# Reshaping a helical minibinder for an HPt domain

Our starting design is a 67-residue minibinder, two helices joined by a loop, lying against an HPt domain-containing protein from Planctomycetaceae.

Target: MTDYRHEIDFKSMMERLGGLWDLAEELASMTITDAPIVLGHLKNSLALEDLESAHRHAHSLKGLVATVGCTRCEATASRIEKLIAAGDFETSRALLPELTIQLDQSLQGLKQIIDDGQSSSQS

Starting binder: SKKEELIKKLKNVIKLLYEGRYMYENLGPDETIKSFAQRLMKLAEKYIDKILKELEEEEEEEEEEED

Co-folded model of the target and the binder:
């Protein structure tokens, strides 16, 4: 399995979370569950060219992945948000495959980090 | 110090609580994000309570040393 831990700015995430590993684990689990759902909503909104909904879903995904340090996903979601605000749905949709890959890799990185912490926390 | 460390942790988790409120109020009507924000705030409150309990224990230990 490819190592995706580098997709996560772990130091920044832990600083934000007060160094609390259990908090980080719970937040990561929440993100792994919910981020794909929000990405699906963004994709649907862009297919319908619903500017208001697409903009909100892009903004939402950006905020969600930022909480766990998914830096690359955050940057691509931000680009899509700006393109939607400018009315450029064609370019926005063209970035969705890239965003999808980046999110998948980031979530694998989160899982790998959680798995490492669970192994280390065993006496 | 242990108190200083706990206060620093507390400040960071309080910021997380405010981030959750921002998400709930500002990221639109997406039900998934609203649920996420509510769970994030509840999670932050849980850890705030844990840290406050540890601070109370530190104050009780200091009071017992004076007695």
């Amino acid at each position: 399995m490819t190592d995706y831990r580098h997709e996560i700015d772990f130091k920044s995430m832990m600083e934000r979370l007060g160094g609390l590993w259990d908090l980080a684990e719970e937040l990561a689990s929440m993100t792994i569950t919910d981020a794909p759902i929000v990405l699906g909503h963004l994709k649907n909104s862009l297919a319908l060219e619903d500017l208001e909904s697409a903009h909100r879903h892009a903004h939402s995904l950006k905020g969600l992945v930022a909480t766990v340090g998914c830096t690359r996903c955050e940057a691509t979601a931000s680009r899509i948000e700006k393109l939607i605000a400018a009315g450029d749905f064609e370019t926005s949709r063209a970035l969705l495959p890239e965003l999808t890959i980046q999110l998948d890799q980031s979530l694998q990185g989160l899982k790998q980090i959680i798995d490492d912490g669970q192994s280390s926390s065993q006496s | 110090s242990k108190k200083e460390e706990l206060i620093k942790k507390l400040k960071n988790v309080i910021k997380l609580l405010y981030e959750g409120r921002y998400m709930y109020e500002n990221l639109g009507p997406d039900e998934t994000i609203k649920s996420f924000a509510q769970r994030l705030m509840k999670l932050a409150e849980k850890y705030i309570d844990k840290i406050l309990k540890e601070l109370e224990e530190e104050e009780e230990e200091e009071e017992e040393e004076e007695d």

The binder's first helix runs past the target's Leu17 and His59, and its loop meets the target's His41, Arg56 and His57. Its second helix lays Ile33, Phe36, Leu43 and Tyr47 along a largely hydrophobic surface. Every structure and binding effect here is computed, not measured. Each trial edits the baseline, the best design so far.

## Trial 1: V13E and Y47M

The V13E/Y47M variant is predicted to bind far worse. No reliable pose emerges, so we can only infer why. Methionine lacks the hydroxyl of binder Tyr47, which hydrogen-bonds to target Glu26, and Glu13 may put a charge beside the target's leucines.

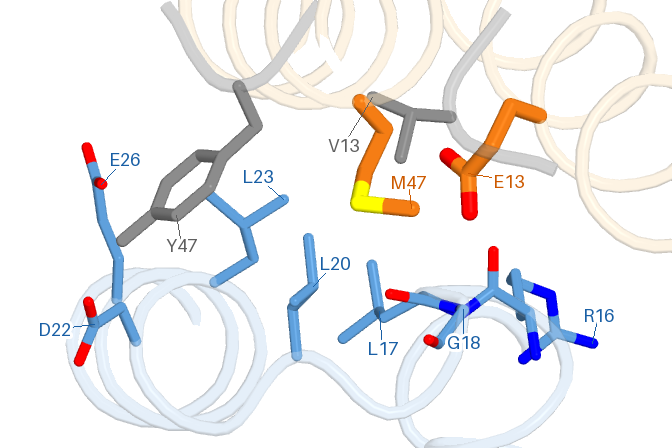
Y47M and V13E near target Leu17, Leu20, Leu23 and Glu26, with old side chains gray, new ones orange and target residues blue. Dashes in these pictures mark polar contacts in a single prediction; only those that persist from model to model count as bonds in the text.

## Trial 2: N12Y and P29S

For predicted binding, N12Y with P29S is far inferior to the baseline. In the first helix, Tyr12 trades asparagine's hydrogen bond to the target's Glu15 backbone for one to Thr67's backbone, and touches target Leu17. In the loop, Ser29 gives up proline's contact with target Arg56. Losing proline's rigidity may also matter.

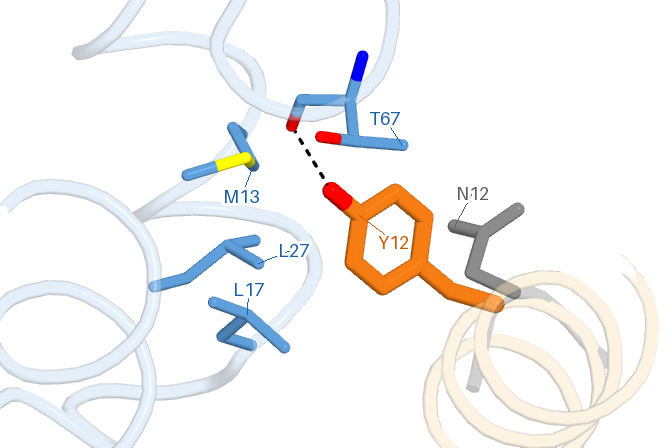
N12Y near target Leu17 and Thr67, with the old binder laid onto the new pose.

## Trial 3: N12Y and P29D

Compared with the baseline, N12Y with P29D is judged worse in predicted binding. Binder Tyr12 now lies along target Glu15 through Gly18, and binder Asp29 forms a salt bridge with target Arg56. That charge pairing may soften the loss relative to serine, though the tyrosine also sits differently.

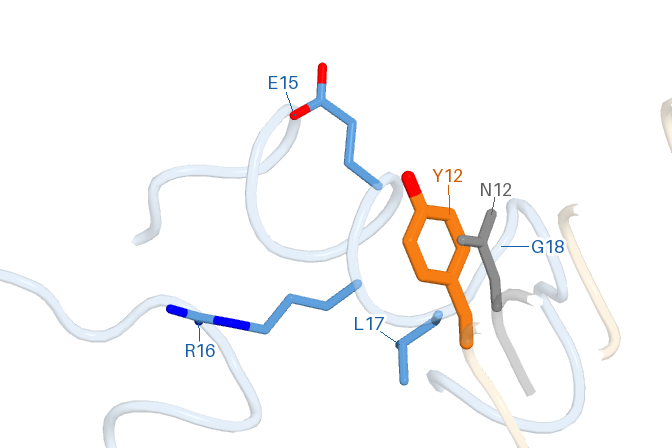
N12Y beside target Glu15, Arg16, Leu17 and Gly18.

## Trial 4: L16F and K46Q

The L16F/K46Q variant probably binds far worse, by prediction. In the first helix, Phe16 keeps leucine's contacts with target Leu17 and Leu23 and reaches target Leu27. Neutral Gln46 loses lysine's salt bridge to target Glu26, and binder Tyr47's hydrogen bond there goes too. We cannot separate the two effects.

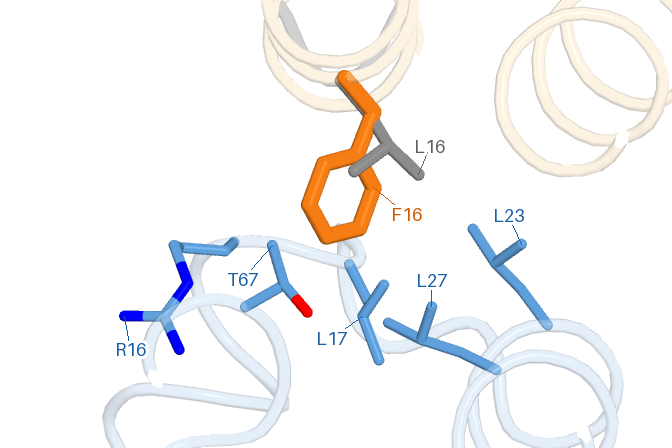
L16F among target Leu17, Leu23 and Leu27.

## Trial 5: F36I and K46N

F36I with K46N is expected to leave binding far below the baseline. Binder Phe36 spans target Leu27, Met30, Thr31, Asp34 and Leu64, whereas isoleucine reaches only Asp34, presumably leaving that patch underfilled. Binder Asn46 also drops the salt bridge.

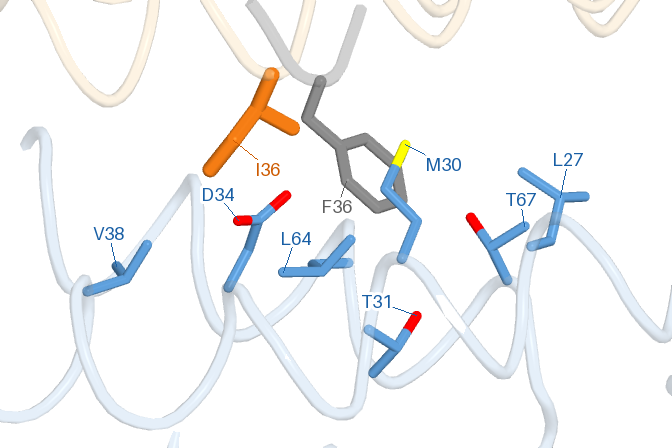
F36I facing target Leu27, Met30, Asp34 and Leu64.

## Trial 6: F36I and Y47H

The modelled binding of F36I with Y47H comes out worse. Binder Ile36 again touches only target Asp34. Binder His47 retains contact with target Asp22 and Leu23 and the hydrogen bond to Glu26, but loses Leu20 and the bond to Leu23's backbone. A smaller polar ring seems a partial substitute for tyrosine.

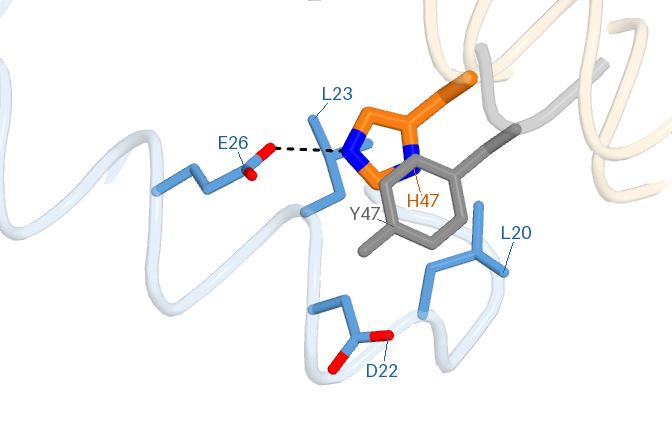
Y47H beside target Leu20, Asp22, Leu23 and Glu26.

## Trial 7: I33L and L43N

The I33L/L43N variant is predicted to bind far worse. Binder Leu33 keeps target Val38 and Ser60 but misses Leu64. Binder Asn43 lets go of target Glu26 and sets a polar amide against target Leu23, plausibly a poor exchange for leucine's hydrocarbon.

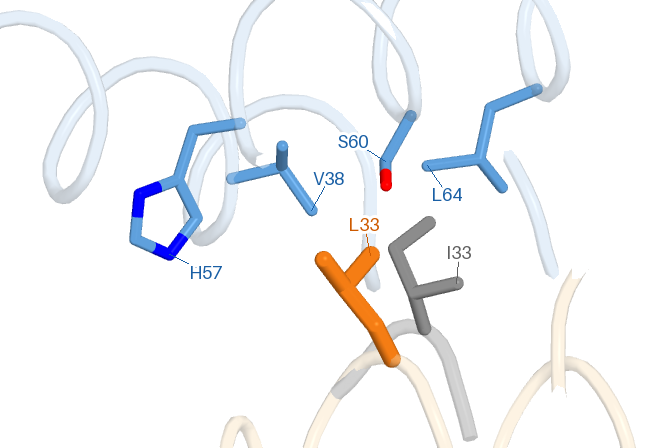
I33L near target Val38, Ser60 and Leu64.

## Trial 8: I33S and K46M

In predicted binding, I33S with K46M is on par with the baseline, which stays. Binder Ser33 only grazes target Val38 and Ser60, and Met46 loses the salt bridge. Elsewhere, binder Glu19 pairs with target Arg16 and binder Leu40 meets target Leu27, perhaps compensating. So neither Ile33 nor Lys46 looks indispensable.

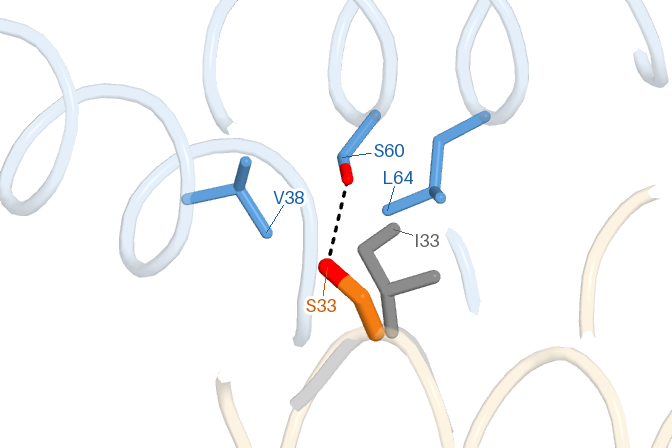
I33S near target Val38, Ser60 and Leu64.

## Trial 9: Y22F and K46N

Y22F with K46N is judged worse than the baseline in computed binding. Without its hydroxyl, binder residue 22 rests more fully against target His59. Binder Asn46 and Tyr47 both lose their bonds to target Glu26, but the tolerated methionine variant lost these too, so the contacts leave this result unexplained.

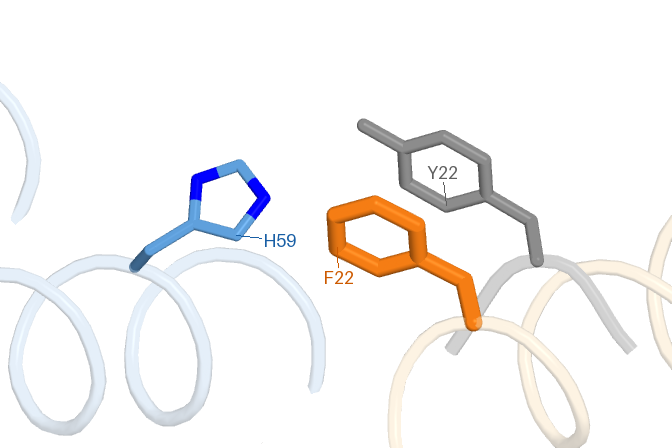
Y22F beside target His59.

## Trial 10: L16W and L27S

The L16W/L27S variant is expected to bind worse. Binder Trp16 leaves target Leu23 for Arg16 and Thr67, hydrogen-bonding to Arg16's backbone. At the first helix's end, Ser27 surrenders leucine's contacts with target His59 and Ser60. Both aromatics tried at binder position 16 accompany losses, hinting that leucine's size fits better.

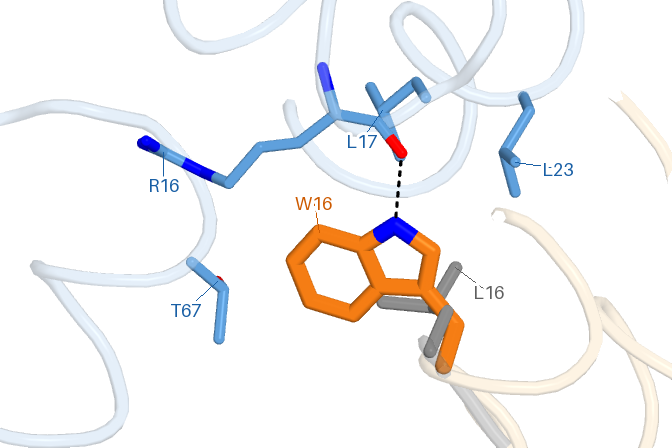
L16W among target Arg16, Leu17, Leu23 and Thr67.

## Trial 11: N12L and N26D

For predicted binding, N12L with N26D is superior to the baseline, and both edits carry forward. Binder Leu12 loses the hydrogen bond to target Glu15 and merely brushes that region. Binder Asp26, like asparagine, only skims target His59. The contacts don't explain the gain, though leucine's preference for helices might help.

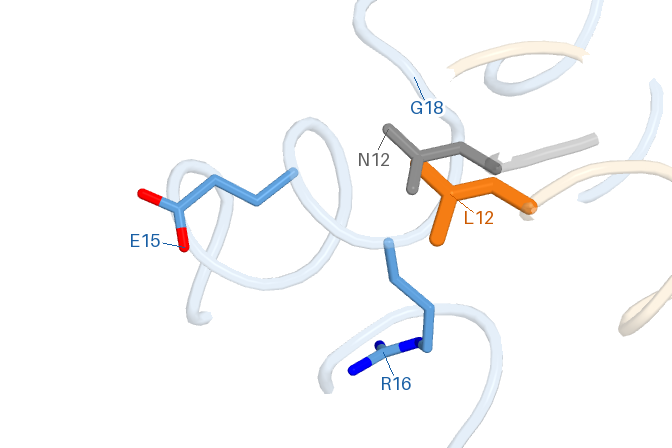
N12L near target Glu15, Arg16 and Gly18.

## Trial 12: F36I and Y47L

Against our new baseline, F36I with Y47L is far worse in predicted binding. Binder Ile36 loses target Met30 and Leu64, touching Asp34 and Ile37 instead. Binder Leu47 keeps target Leu23, but its side chain cannot hydrogen-bond. The pose shifts, suggesting that these aromatics help position the second helix.

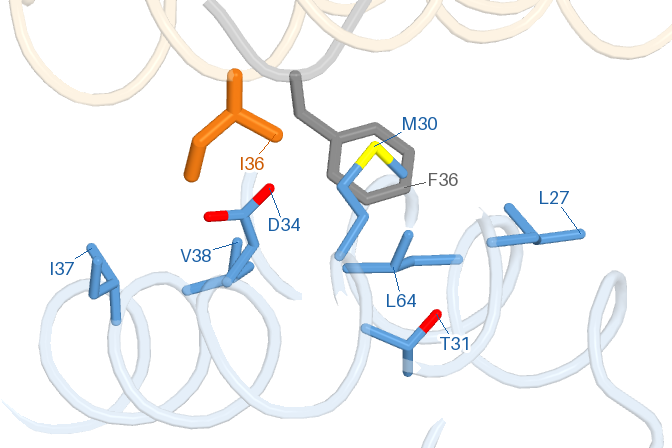
F36I near target Met30, Asp34, Ile37 and Leu64.

## Trial 13: G28N and R39F

The G28N/R39F variant is predicted to bind far worse. The binder finds no dependable placement. Phenylalanine cannot reproduce binder Arg39's salt bridge to target Asp34, and replacing Gly28 may strain the binder's loop; either could be responsible.

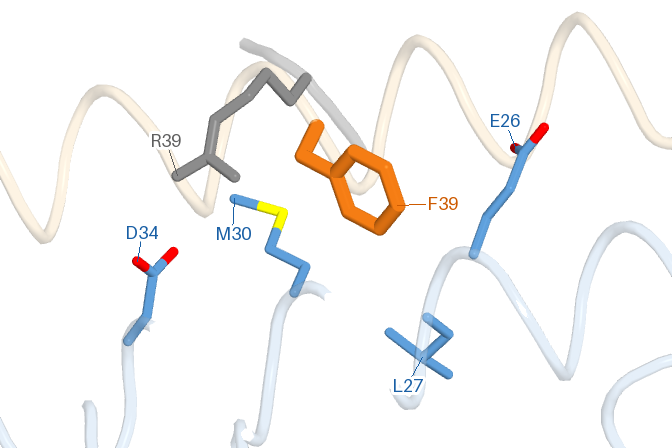
R39F near target Met30 and Asp34.

## Trial 14: T32V and E63D

T32V with E63D leaves expected binding level with the baseline, and neither edit is kept. Binder Val32, shaped much like threonine, retains target Asp34 and Ile37 and adds Val38, so the hydroxyl seems dispensable. Binder position 63 stays clear of the target with either acid.

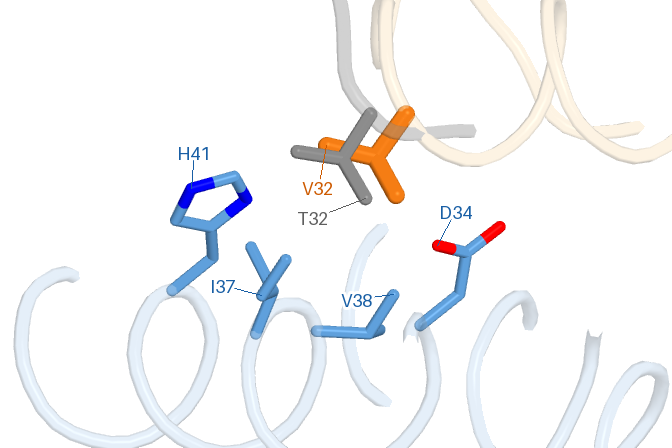
T32V beside target Asp34, Ile37 and Val38.

## Trial 15: L27G and I51L

The computed binding of L27G with I51L is judged better, making this the baseline. Binder Gly27 gives up leucine's packing against target His59 and Ser60, while binder Asp26 now settles against His59 and binder Met23 against target Leu64. Removing bulk may let these neighbors approach, although serine here, paired with L16W, brought no gain. Binder Leu51, like isoleucine, just grazes target Leu20.

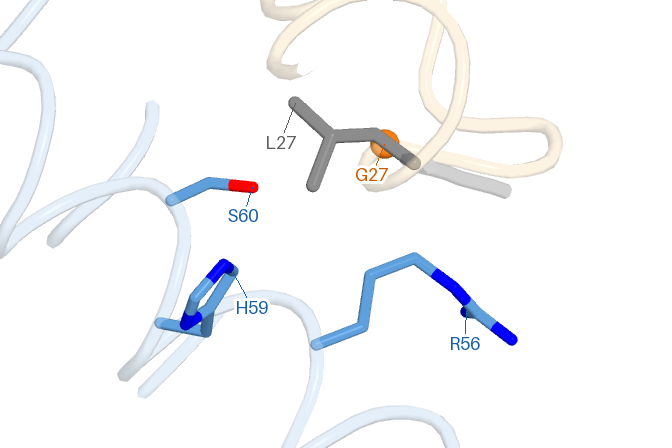
L27G near target Arg56, His59 and Ser60.

## Trial 16: G27W and I33T

The G27W/I33T variant is predicted to bind worse. Binder Trp27 hydrogen-bonds to target His59 and covers Ser60, Gly63 and Leu64, while binder Thr33 adds a hydrogen bond to target Ser60. Yet binder Met23 and Asp26 lose their new contacts, possibly crowded out by the large ring.

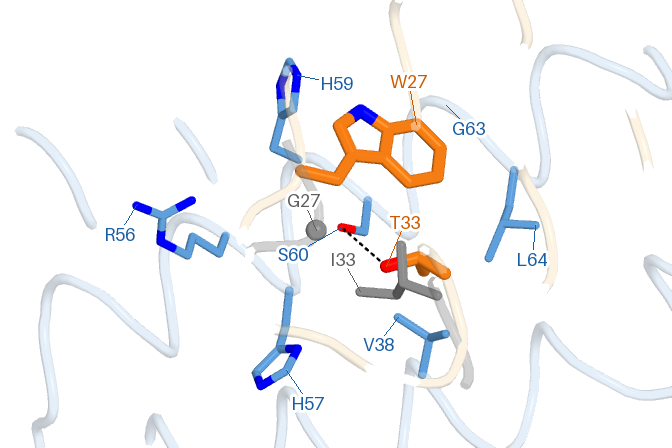
G27W and I33T near target Val38, His59, Ser60 and Leu64.

## What this target wants

The best design carries N12L, N26D, L27G and I51L. Its interface is confidently modelled, and its predicted binding is far better than the start's.

Final binder: SKKEELIKKLKLVIKLLYEGRYMYEDGGPDETIKSFAQRLMKLAEKYIDKLLKELEEEEEEEEEEED

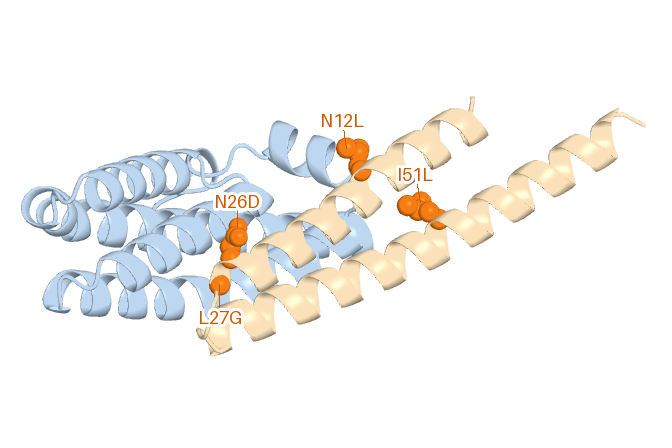
The final complex, with the target pale blue, the binder pale orange and the changed side chains as orange spheres.

Edits always came in pairs, so individual preferences remain inferences. On the binder's second helix, the predictions favor aromatic Phe36 over the target's Met30 and Leu64, and Tyr47 offering both a ring and hydrogen bonds at the target's Leu23 and Glu26. They also favor keeping hydrophobic Leu43 and the positive charge of Arg39 opposite target Asp34. Binder positions 32, 33 and 46 allow some substitutions.

On the binder's first helix, they favor leucine at 12 and 16, and glycine at 27, apparently leaving room for Met23 to reach target Leu64 and Asp26 to hydrogen-bond with target His59. The binder's loop is best left with Gly28, Pro29 and Asp30, the last bonding to target His41 and His57.

The predictions discourage shrinking binder Phe36 or Tyr47, burying polar groups against the target's leucines, and placing large aromatics at binder positions 12, 16 or 27, even when they add contacts.